# Shaping a minibinder for a subunit of DNA polymerase V

The target is the autoproteolytic subunit of DNA polymerase V from Alphaproteobacteria, part of an error-prone enzyme that copies past DNA damage. The site is a group of β-strands and adjoining loops, which a 77-residue minibinder meets with its own strands, helices and loops.

Target sequence: MARGGARTGAGRPKGTGKYGEKTITVRIPASMDDAVKDFVENQGWQIPLYASKVAAGSPCWGDDHVGDTLNLSECLVRDPAKTFCVQAFGDSMINAGIEPDDILVVDSGLEAKNGNIVVAAVDGDLTVKRLHKTKNALSLMPENDNYRPIEIGADTGFQIWGVVTRIIKAAV

Starting binder: SLRPRKYKFYFRTEDFILWVGPIELEGKFKNFEEVPEEERDEVEKKTKDFFKKYGFDQDFEKLKKKVHFKDLDEDDQ

Structure prediction before any mutation:
Amino acid sequence: MARGGARTGAGRPKGTGKYGEKTITVRIPASMDDAVKDFVENQGWQIPLYASKVAAGSPCWGDDHVGDTLNLSECLVRDPAKTFCVQAFGDSMINAGIEPDDILVVDSGLEAKNGNIVVAAVDGDLTVKRLHKTKNALSLMPENDNYRPIEIGADTGFQIWGVVTRIIKAAV
Amino acid sequence: SLRPRKYKFYFRTEDFILWVGPIELEGKFKNFEEVPEEERDEVEKKTKDFFKKYGFDQDFEKLKKKVHFKDLDEDDQ
């Protein structure tokens, strides 16, 4: 059982589990003391959520987020250790609702399946496309009629970097 | 300049831009070709760590030539 005790002003009783688990001592800039403590206490930013299940007509994000607060990081990111973001550029995916400057949340820990939007490397070139994957075919499909599909053959260097799970748009 | 500067590195494709950072680098350069040989190993390590974290480090040698650095301390227009 661990306690915070090596930091100045952070002496906690031995064996207490304010968080119900082991804790450790870390060194941080003194100016960040309050910010770090607030983050640990609240498990991130908890944002009020004013929603009615009746008015929604469908499940909200994750079951645990229907209520009076929302942790945006948990709603947007399944596994932070395997997640990165890219900024959309161009318009090859416009009919999938991806517009220039949108932020795409990419999860490298998910197995890509037919119909997923993926970030992939094709012969050293990175792209965002819809995956078409069947027993007999592998191709990357644009969501714009002005672009042609990319066929993946036996000689094609191909690696899926991850699955796009969220599209984040700036409204203003 | 001997003063460290904060950068993001990025590579741009026809479909997206990947931004990684911030990272601290010494000197001013906009891409890997401008990085002096004596500093190349450090810059490569810092940029390759992203690829290694996600298991994409086999792509790093192909992508290295497409990496650009944006100086975060420089004013945008």
């Amino acid at each position: 059982m661990a306690r915070g005790g090596a930091r100045t002003g952070a002496g906690r009783p031995k064996g207490t589990g304010k968080y119900g688990e082991k804790t450790i001592t870390v060194r941080i800039p003194a100016s960040m003391d309050d910010a770090v403590k607030d983050f640990v206490e609240n498990q991130g930013w908890q944002i009020p959520l004013y929603a009615s299940k009746v008015a929604a007509g469908s499940p909200c994000w994750g079951d645990d987020h229907v209520g009076d607060t929302l942790n945006l990081s948990e709603c947007l990111v399944r596994d932070p250790a395997k997640t990165f973001c890219v900024q959309a550029f161009g318009d090859s995916m416009i009919n999938a609702g991806i517009e220039p400057d949108d932020i795409l949340v990419v999860d490298s820990g998910l197995e890509a399946k037919n119909g997923n939007i993926v970030v992939a490397a094709v012969d050293g070139d990175l792209t965002v496309k819809r995956l078409h994957k069947t027993k007999n075919a592998l191709s990357l499909m644009p969501e714009n009629d002005n672009y042609r599909p990319i066929e993946i053959g036996a000689d094609t260097g191909f690696q899926i970097w991850g699955v796009v799970t969220r599209i984040i748009k700036a409204a203003v | 300049s001997l003063r460290p500067r904060k950068y993001k590195f990025y590579f741009r494709t026809e479909d997206f831009i990947l931004w990684v950072g911030p990272i601290e680098l010494e000197g001013k350069f906009k891409n890997f070709e401008e990085v002096p040989e004596e500093e190349r190993d450090e810059v490569e390590k810092k940029t390759k760590d992203f690829f290694k974290k996600y298991g994409f480090d086999q792509d790093f040698e192909k992508l290295k030539k497409k990496v650009h650095f944006k100086d975060l301390d420089e004013d945008d227009q």

All structures and outcomes here are computed, with each effect judged by comparing modelled interfaces rather than by experiment. Each step alters the working design, meaning the best one found so far.

## The hydrophobic face and the loop beside it

The first step puts methionine in place of the binder's Leu18 and threonine in place of Tyr54. Computed binding goes down. Leu18, on the second strand, lies against target Phe84 and Val86; methionine keeps Val86 but trades Phe84 for Trp161. Tyr54, on the first helix, covers target Lys82, Thr83 and Phe84 and hydrogen-bonds to the Thr83 backbone, whereas threonine reaches only Phe84. Thinner coverage may be the cost, though either substitution could be responsible. Neither is kept.

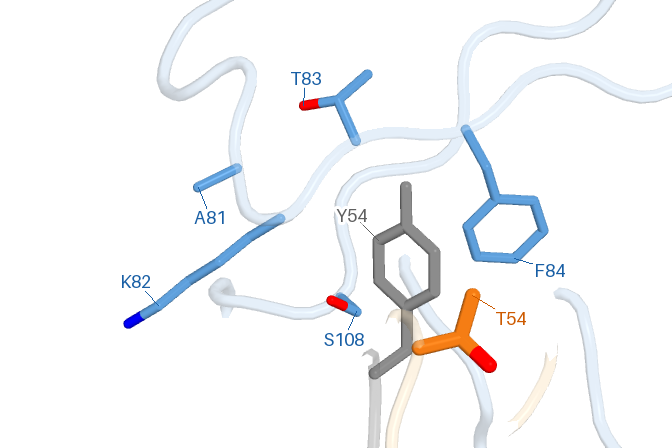
Threonine (orange) in place of binder Tyr54 (gray), with target residues in blue, including Lys82, Thr83 and Phe84. Each close-up shows one of several predicted models, with close polar atoms joined by dashes; the text follows the consensus of the predictions, so the two can differ.

Proline in place of the binder's Glu14 leaves predicted binding about the same. Both residues only graze target Phe89 and Gly90, so this loop position appears to ask little of its side chain. Glutamate stays.

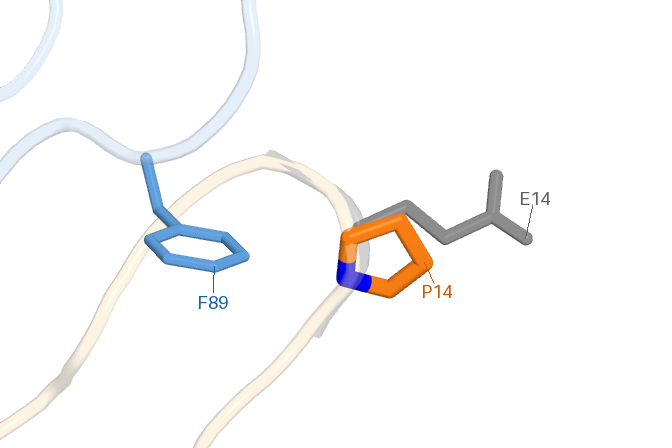
Proline in place of binder Glu14, near target Phe89.

With arginine in place of Phe50, the binder is predicted to bind more weakly. This first-helix phenylalanine rests on target Phe84 and Trp161, and the variant cannot be placed reliably. A charged group plausibly fits poorly in such aromatic surroundings, and the substitution is dropped.

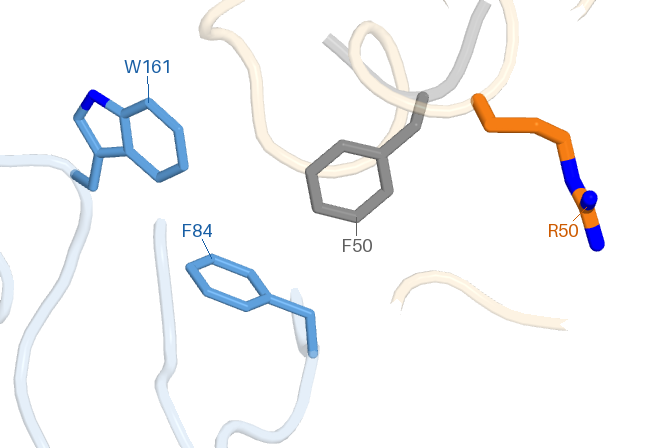
Arginine in place of binder Phe50, overlaid on the earlier pose beside target Phe84 and Trp161.

Glutamate in place of the binder's Phe16 sends computed binding sharply down. From the second strand, Phe16 nestles among target Val86, Val119, Leu126, Thr127 and Val128. The variant has no dependable pose, but the likely problem is the cost of taking a carboxylate out of water and into a hydrophobic pocket. Phenylalanine is retained.

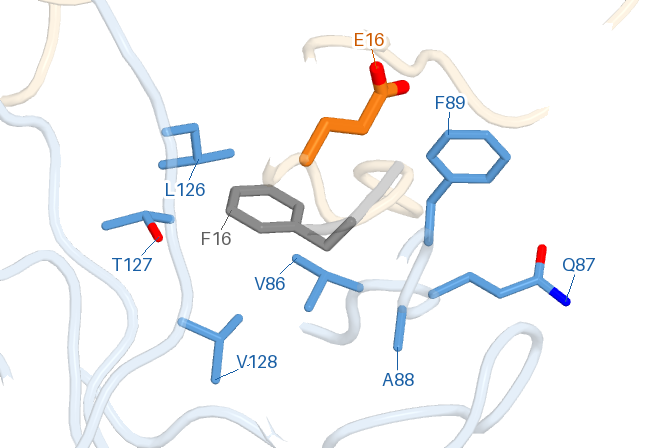
Glutamate in place of binder Phe16, with target residues including Val86, Leu126 and Val128.

The next step combines proline in place of Asp15 with valine in place of Phe56, both in binder loops. Predicted binding falls. Asp15 hydrogen-bonds to target Ser92, Thr127 and the Val128 backbone, and forms a salt bridge with Lys129. Proline loses these links, although the backbone bond to Phe89 survives. Valine keeps Phe56's contact with target Trp161 and exchanges Phe84 for Gln159. The lost polar network is the likelier cause, but the pairing leaves this unproven. Both are discarded.

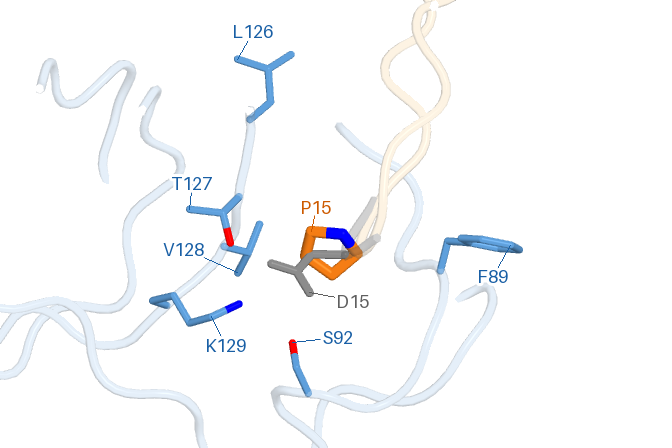
Proline in place of binder Asp15, with target residues including Ser92, Thr127 and Lys129.

## The first helix and the flanking loops

Leucine in place of the binder's Tyr54 makes no clear difference to computed binding. Like threonine earlier, it touches only target Phe84 and gives up the hydrogen bond to Thr83. That bond therefore seems dispensable, and the first step's decline may reflect Met18 or threonine's smaller, more polar side chain. The working design keeps tyrosine.

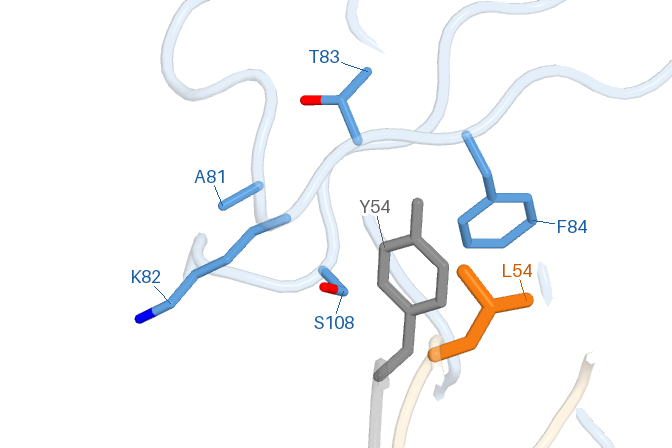
Leucine in place of binder Tyr54, beside target Lys82, Thr83 and Phe84.

With lysine in place of Glu14 and isoleucine in place of Phe56, the binder is predicted to bind more tightly. Lys14 remains at the fringe, while Ile56 holds target Trp161 and releases Phe84. Nearby, binder Tyr54 meets target Ser108, the Asp57 backbone bonds to target Gln159, and Gln58 settles against Trp161. Elsewhere, binder Lys66 loses its bond to target Gly124.

The same new contacts appear with Val56, suggesting that a smaller branched residue lets this loop sit differently. Since that variant fares worse, they do not guarantee a gain, and neither substitution can take sole credit here. Both enter the working design.

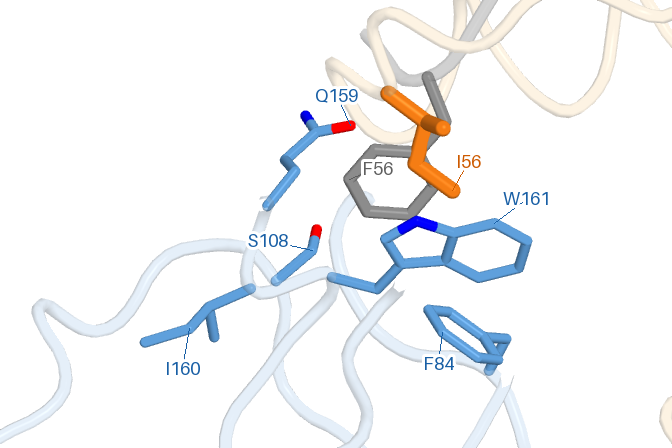
Isoleucine in place of binder Phe56, with target residues including Phe84, Gln159 and Trp161.

Computed binding holds steady with asparagine in place of the binder's Asp57. The hydrogen bond to target Gln159 comes from the main chain and persists, which probably explains why the charge matters little. Aspartate remains.

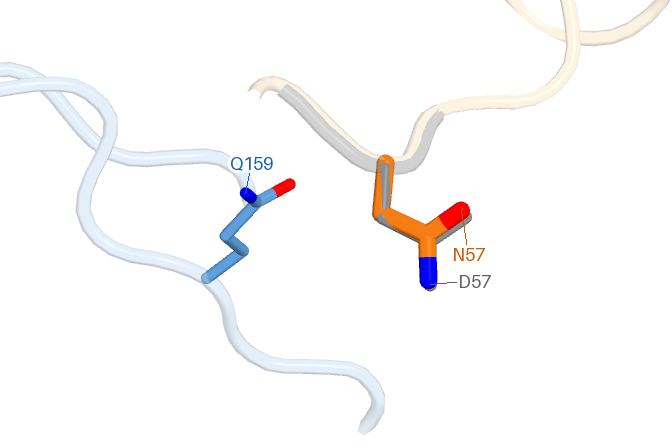
Asparagine in place of binder Asp57, next to target Gln159.

Tyrosine in place of Lys14, together with glutamine in place of Gly55, lowers predicted binding. Binder position 14 still only brushes target Phe89 and Gly90, and loop position 55 keeps a backbone bond to target Gln159, so the contacts offer no explanation. Glycine may allow a turn that glutamine strains, but this is conjecture. The pair is set aside.

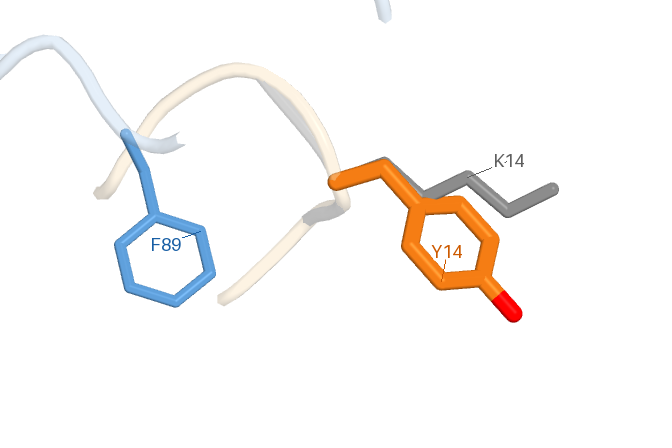
Tyrosine in place of binder Lys14, near target Phe89.

## The second helix and the central contacts

Threonine in place of the binder's Gln58 and histidine in place of Lys66 bring computed binding up. Thr58 largely withdraws from target Trp161. On the second helix, Lys66 has only a glancing contact with the target, whereas His66 hydrogen-bonds to the Gly124 backbone and leans on Leu126. Binder Lys65 also gains a salt bridge to target Asp125, while Tyr54 swaps its bond to Thr83 for a backbone bond to Ser108.

Histidine offers both a polar nitrogen and a flat ring, which plausibly suits this partly polar edge, although its effect is not separated from that of Thr58. Both are carried forward.

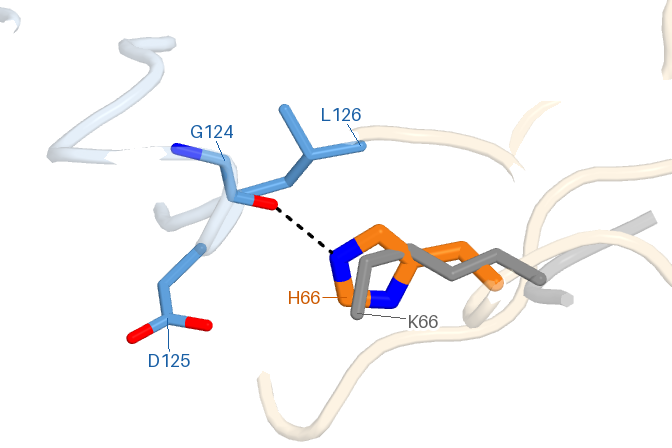
Histidine in place of binder Lys66, beside target Gly124, Asp125 and Leu126.

Proline in place of Leu18, with phenylalanine in place of Ile56, gives a binder predicted to bind far more weakly. No reliable pose emerges to show what becomes of Leu18's contacts with target Phe84 and Val86, or Ile56's with Trp161. Phenylalanine is accommodated at 56 in the starting design, so suspicion falls on proline, which lacks an amide hydrogen and tends to disrupt β-strands. Neither is adopted.

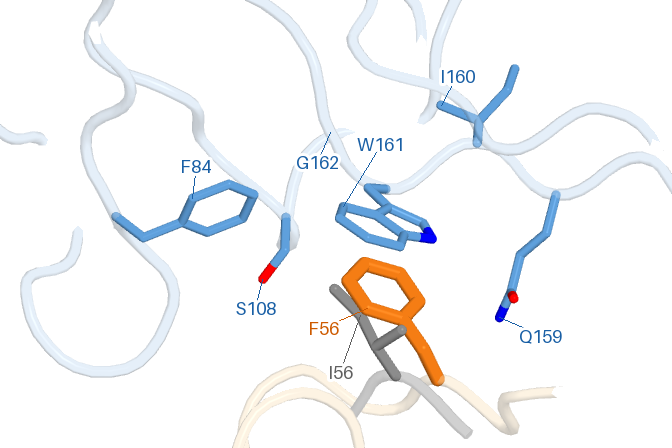
Phenylalanine in place of binder Ile56, with target residues including Phe84, Gln159 and Trp161.

Computed binding goes down with valine in place of the binder's Asp15 and arginine in place of Lys65. Arginine preserves the salt bridge to target Asp125 and adds a bond to the Gly124 backbone. Valine keeps the main-chain link to target Phe89 but, like proline, loses the polar bonds to Ser92, Thr127, Val128 and Lys129. The missing carboxylate is again the probable cause, and the working design is unchanged.

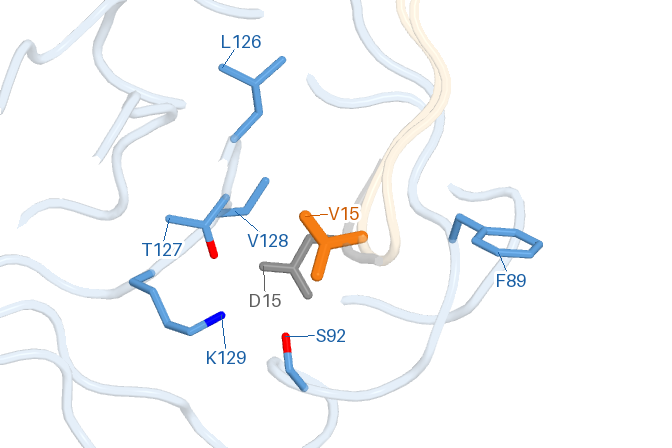
Valine in place of binder Asp15, with target residues including Ser92, Thr127 and Lys129.

Leucine in place of the binder's Phe16 leaves predicted binding essentially level. It no longer reaches target Val119 but still contacts Val86, Leu126, Thr127 and Val128. Set beside the glutamate result, this suggests that the pocket needs hydrophobic bulk more than an aromatic ring. Phe16 stays.

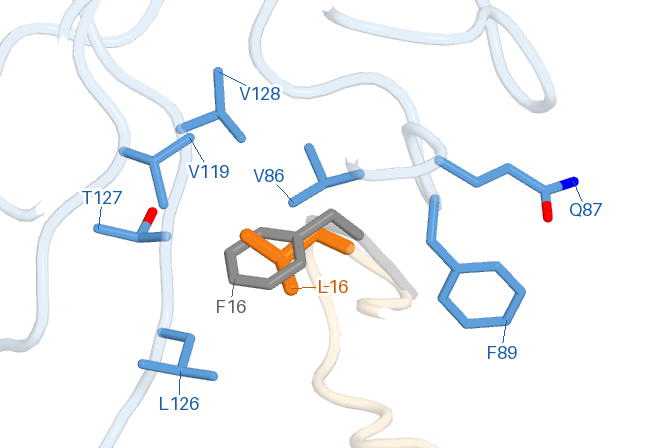
Leucine in place of binder Phe16, among target residues including Val86, Val119, Leu126 and Val128.

## The rims on either side of Leu126

With serine in place of Thr13, the binder is predicted to bind more tightly. Both loop residues touch target Leu126, but serine also hydrogen-bonds to its backbone. Removing the methyl group may free the hydroxyl to adopt a better angle. The gain belongs to this substitution alone, and it joins the working design.

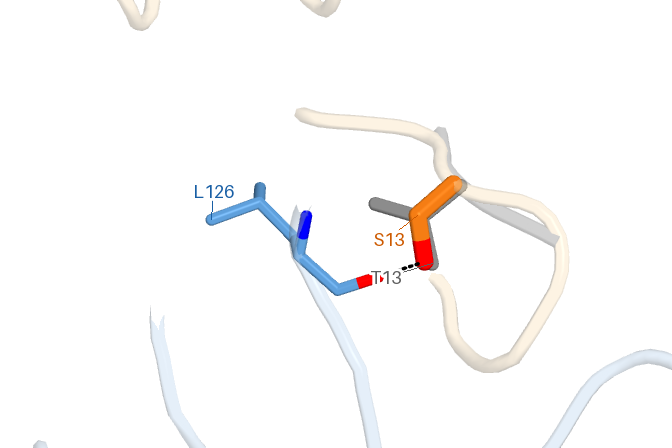
Serine in place of binder Thr13, beside target Leu126.

Tryptophan in place of the binder's Asp15 makes computed binding drop steeply. The variant's position on the target is uncertain, but a bulky indole could hardly reproduce aspartate's bonds to target Ser92, Thr127 and Lys129, and may crowd them. This lone substitution supports the reading of the proline and valine results. Aspartate is kept.

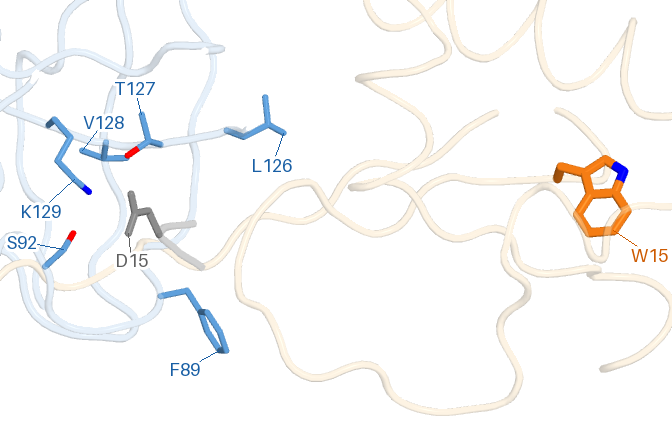
Tryptophan in place of binder Asp15, overlaid on the earlier pose with target residues including Ser92, Thr127 and Lys129.

Asparagine in place of the binder's Ile56 and leucine in place of His66 weaken predicted binding. Asn56 still touches target Trp161 and adds a hydrogen bond to Gln159, but offers less nonpolar surface. Leu66 contacts target Asp125 and Leu126, yet its side chain cannot bond to the Gly124 backbone. Either mismatch could account for the decline, and both substitutions are rejected.

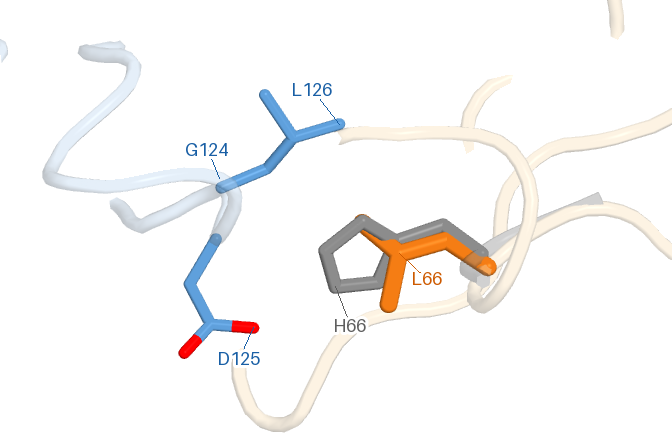
Leucine in place of binder His66, beside target Gly124, Asp125 and Leu126.

## What the target favors

The best design overall carries Ser13, Lys14, Ile56, Thr58 and His66. It is predicted to bind far more tightly than the starting binder, with a confidently modelled interface.

Final binder: SLRPRKYKFYFRSKDFILWVGPIELEGKFKNFEEVPEEERDEVEKKTKDFFKKYGIDTDFEKLKKHVHFKDLDEDDQ

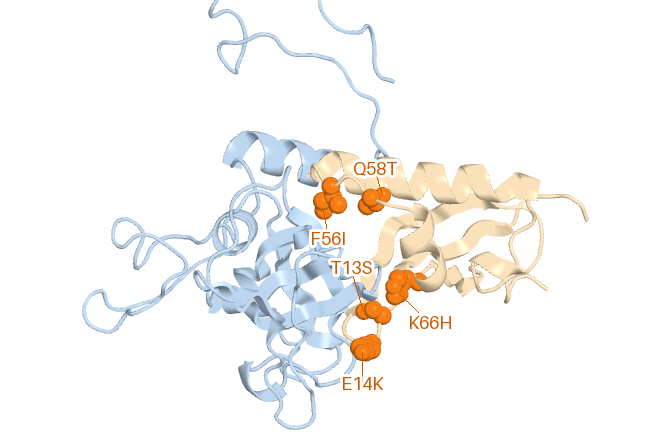
The final complex, with the target in pale blue, the binder in pale orange and side chains that differ from the start as orange spheres.

The predictions favor a binder strand that pairs with the target backbone, through Asp15 to target Phe89 and Ile17 to target Gln87. Position 15 is best left as aspartate, facing target Ser92, Thr127 and Lys129. Position 16 needs a sizeable hydrophobe, phenylalanine or leucine, for the pocket around target Val86, Leu126 and Val128. Binder Leu18 and either tyrosine or leucine at 54 cover target Phe84, while Phe51, Ile56 and Leu63 meet target Trp161.

At the rim, the models favor compact hydrogen-bonding side chains: serine at 13 for the target's Leu126 backbone and, less certainly, histidine at 66 for its Gly124 backbone, with binder Lys65 opposite target Asp125. Positions 14 and 57 appear more forgiving. The predictions argue against glutamate at 16, arginine at 50, loss of the carboxylate at 15 and, probably, proline within the pairing strand at 18.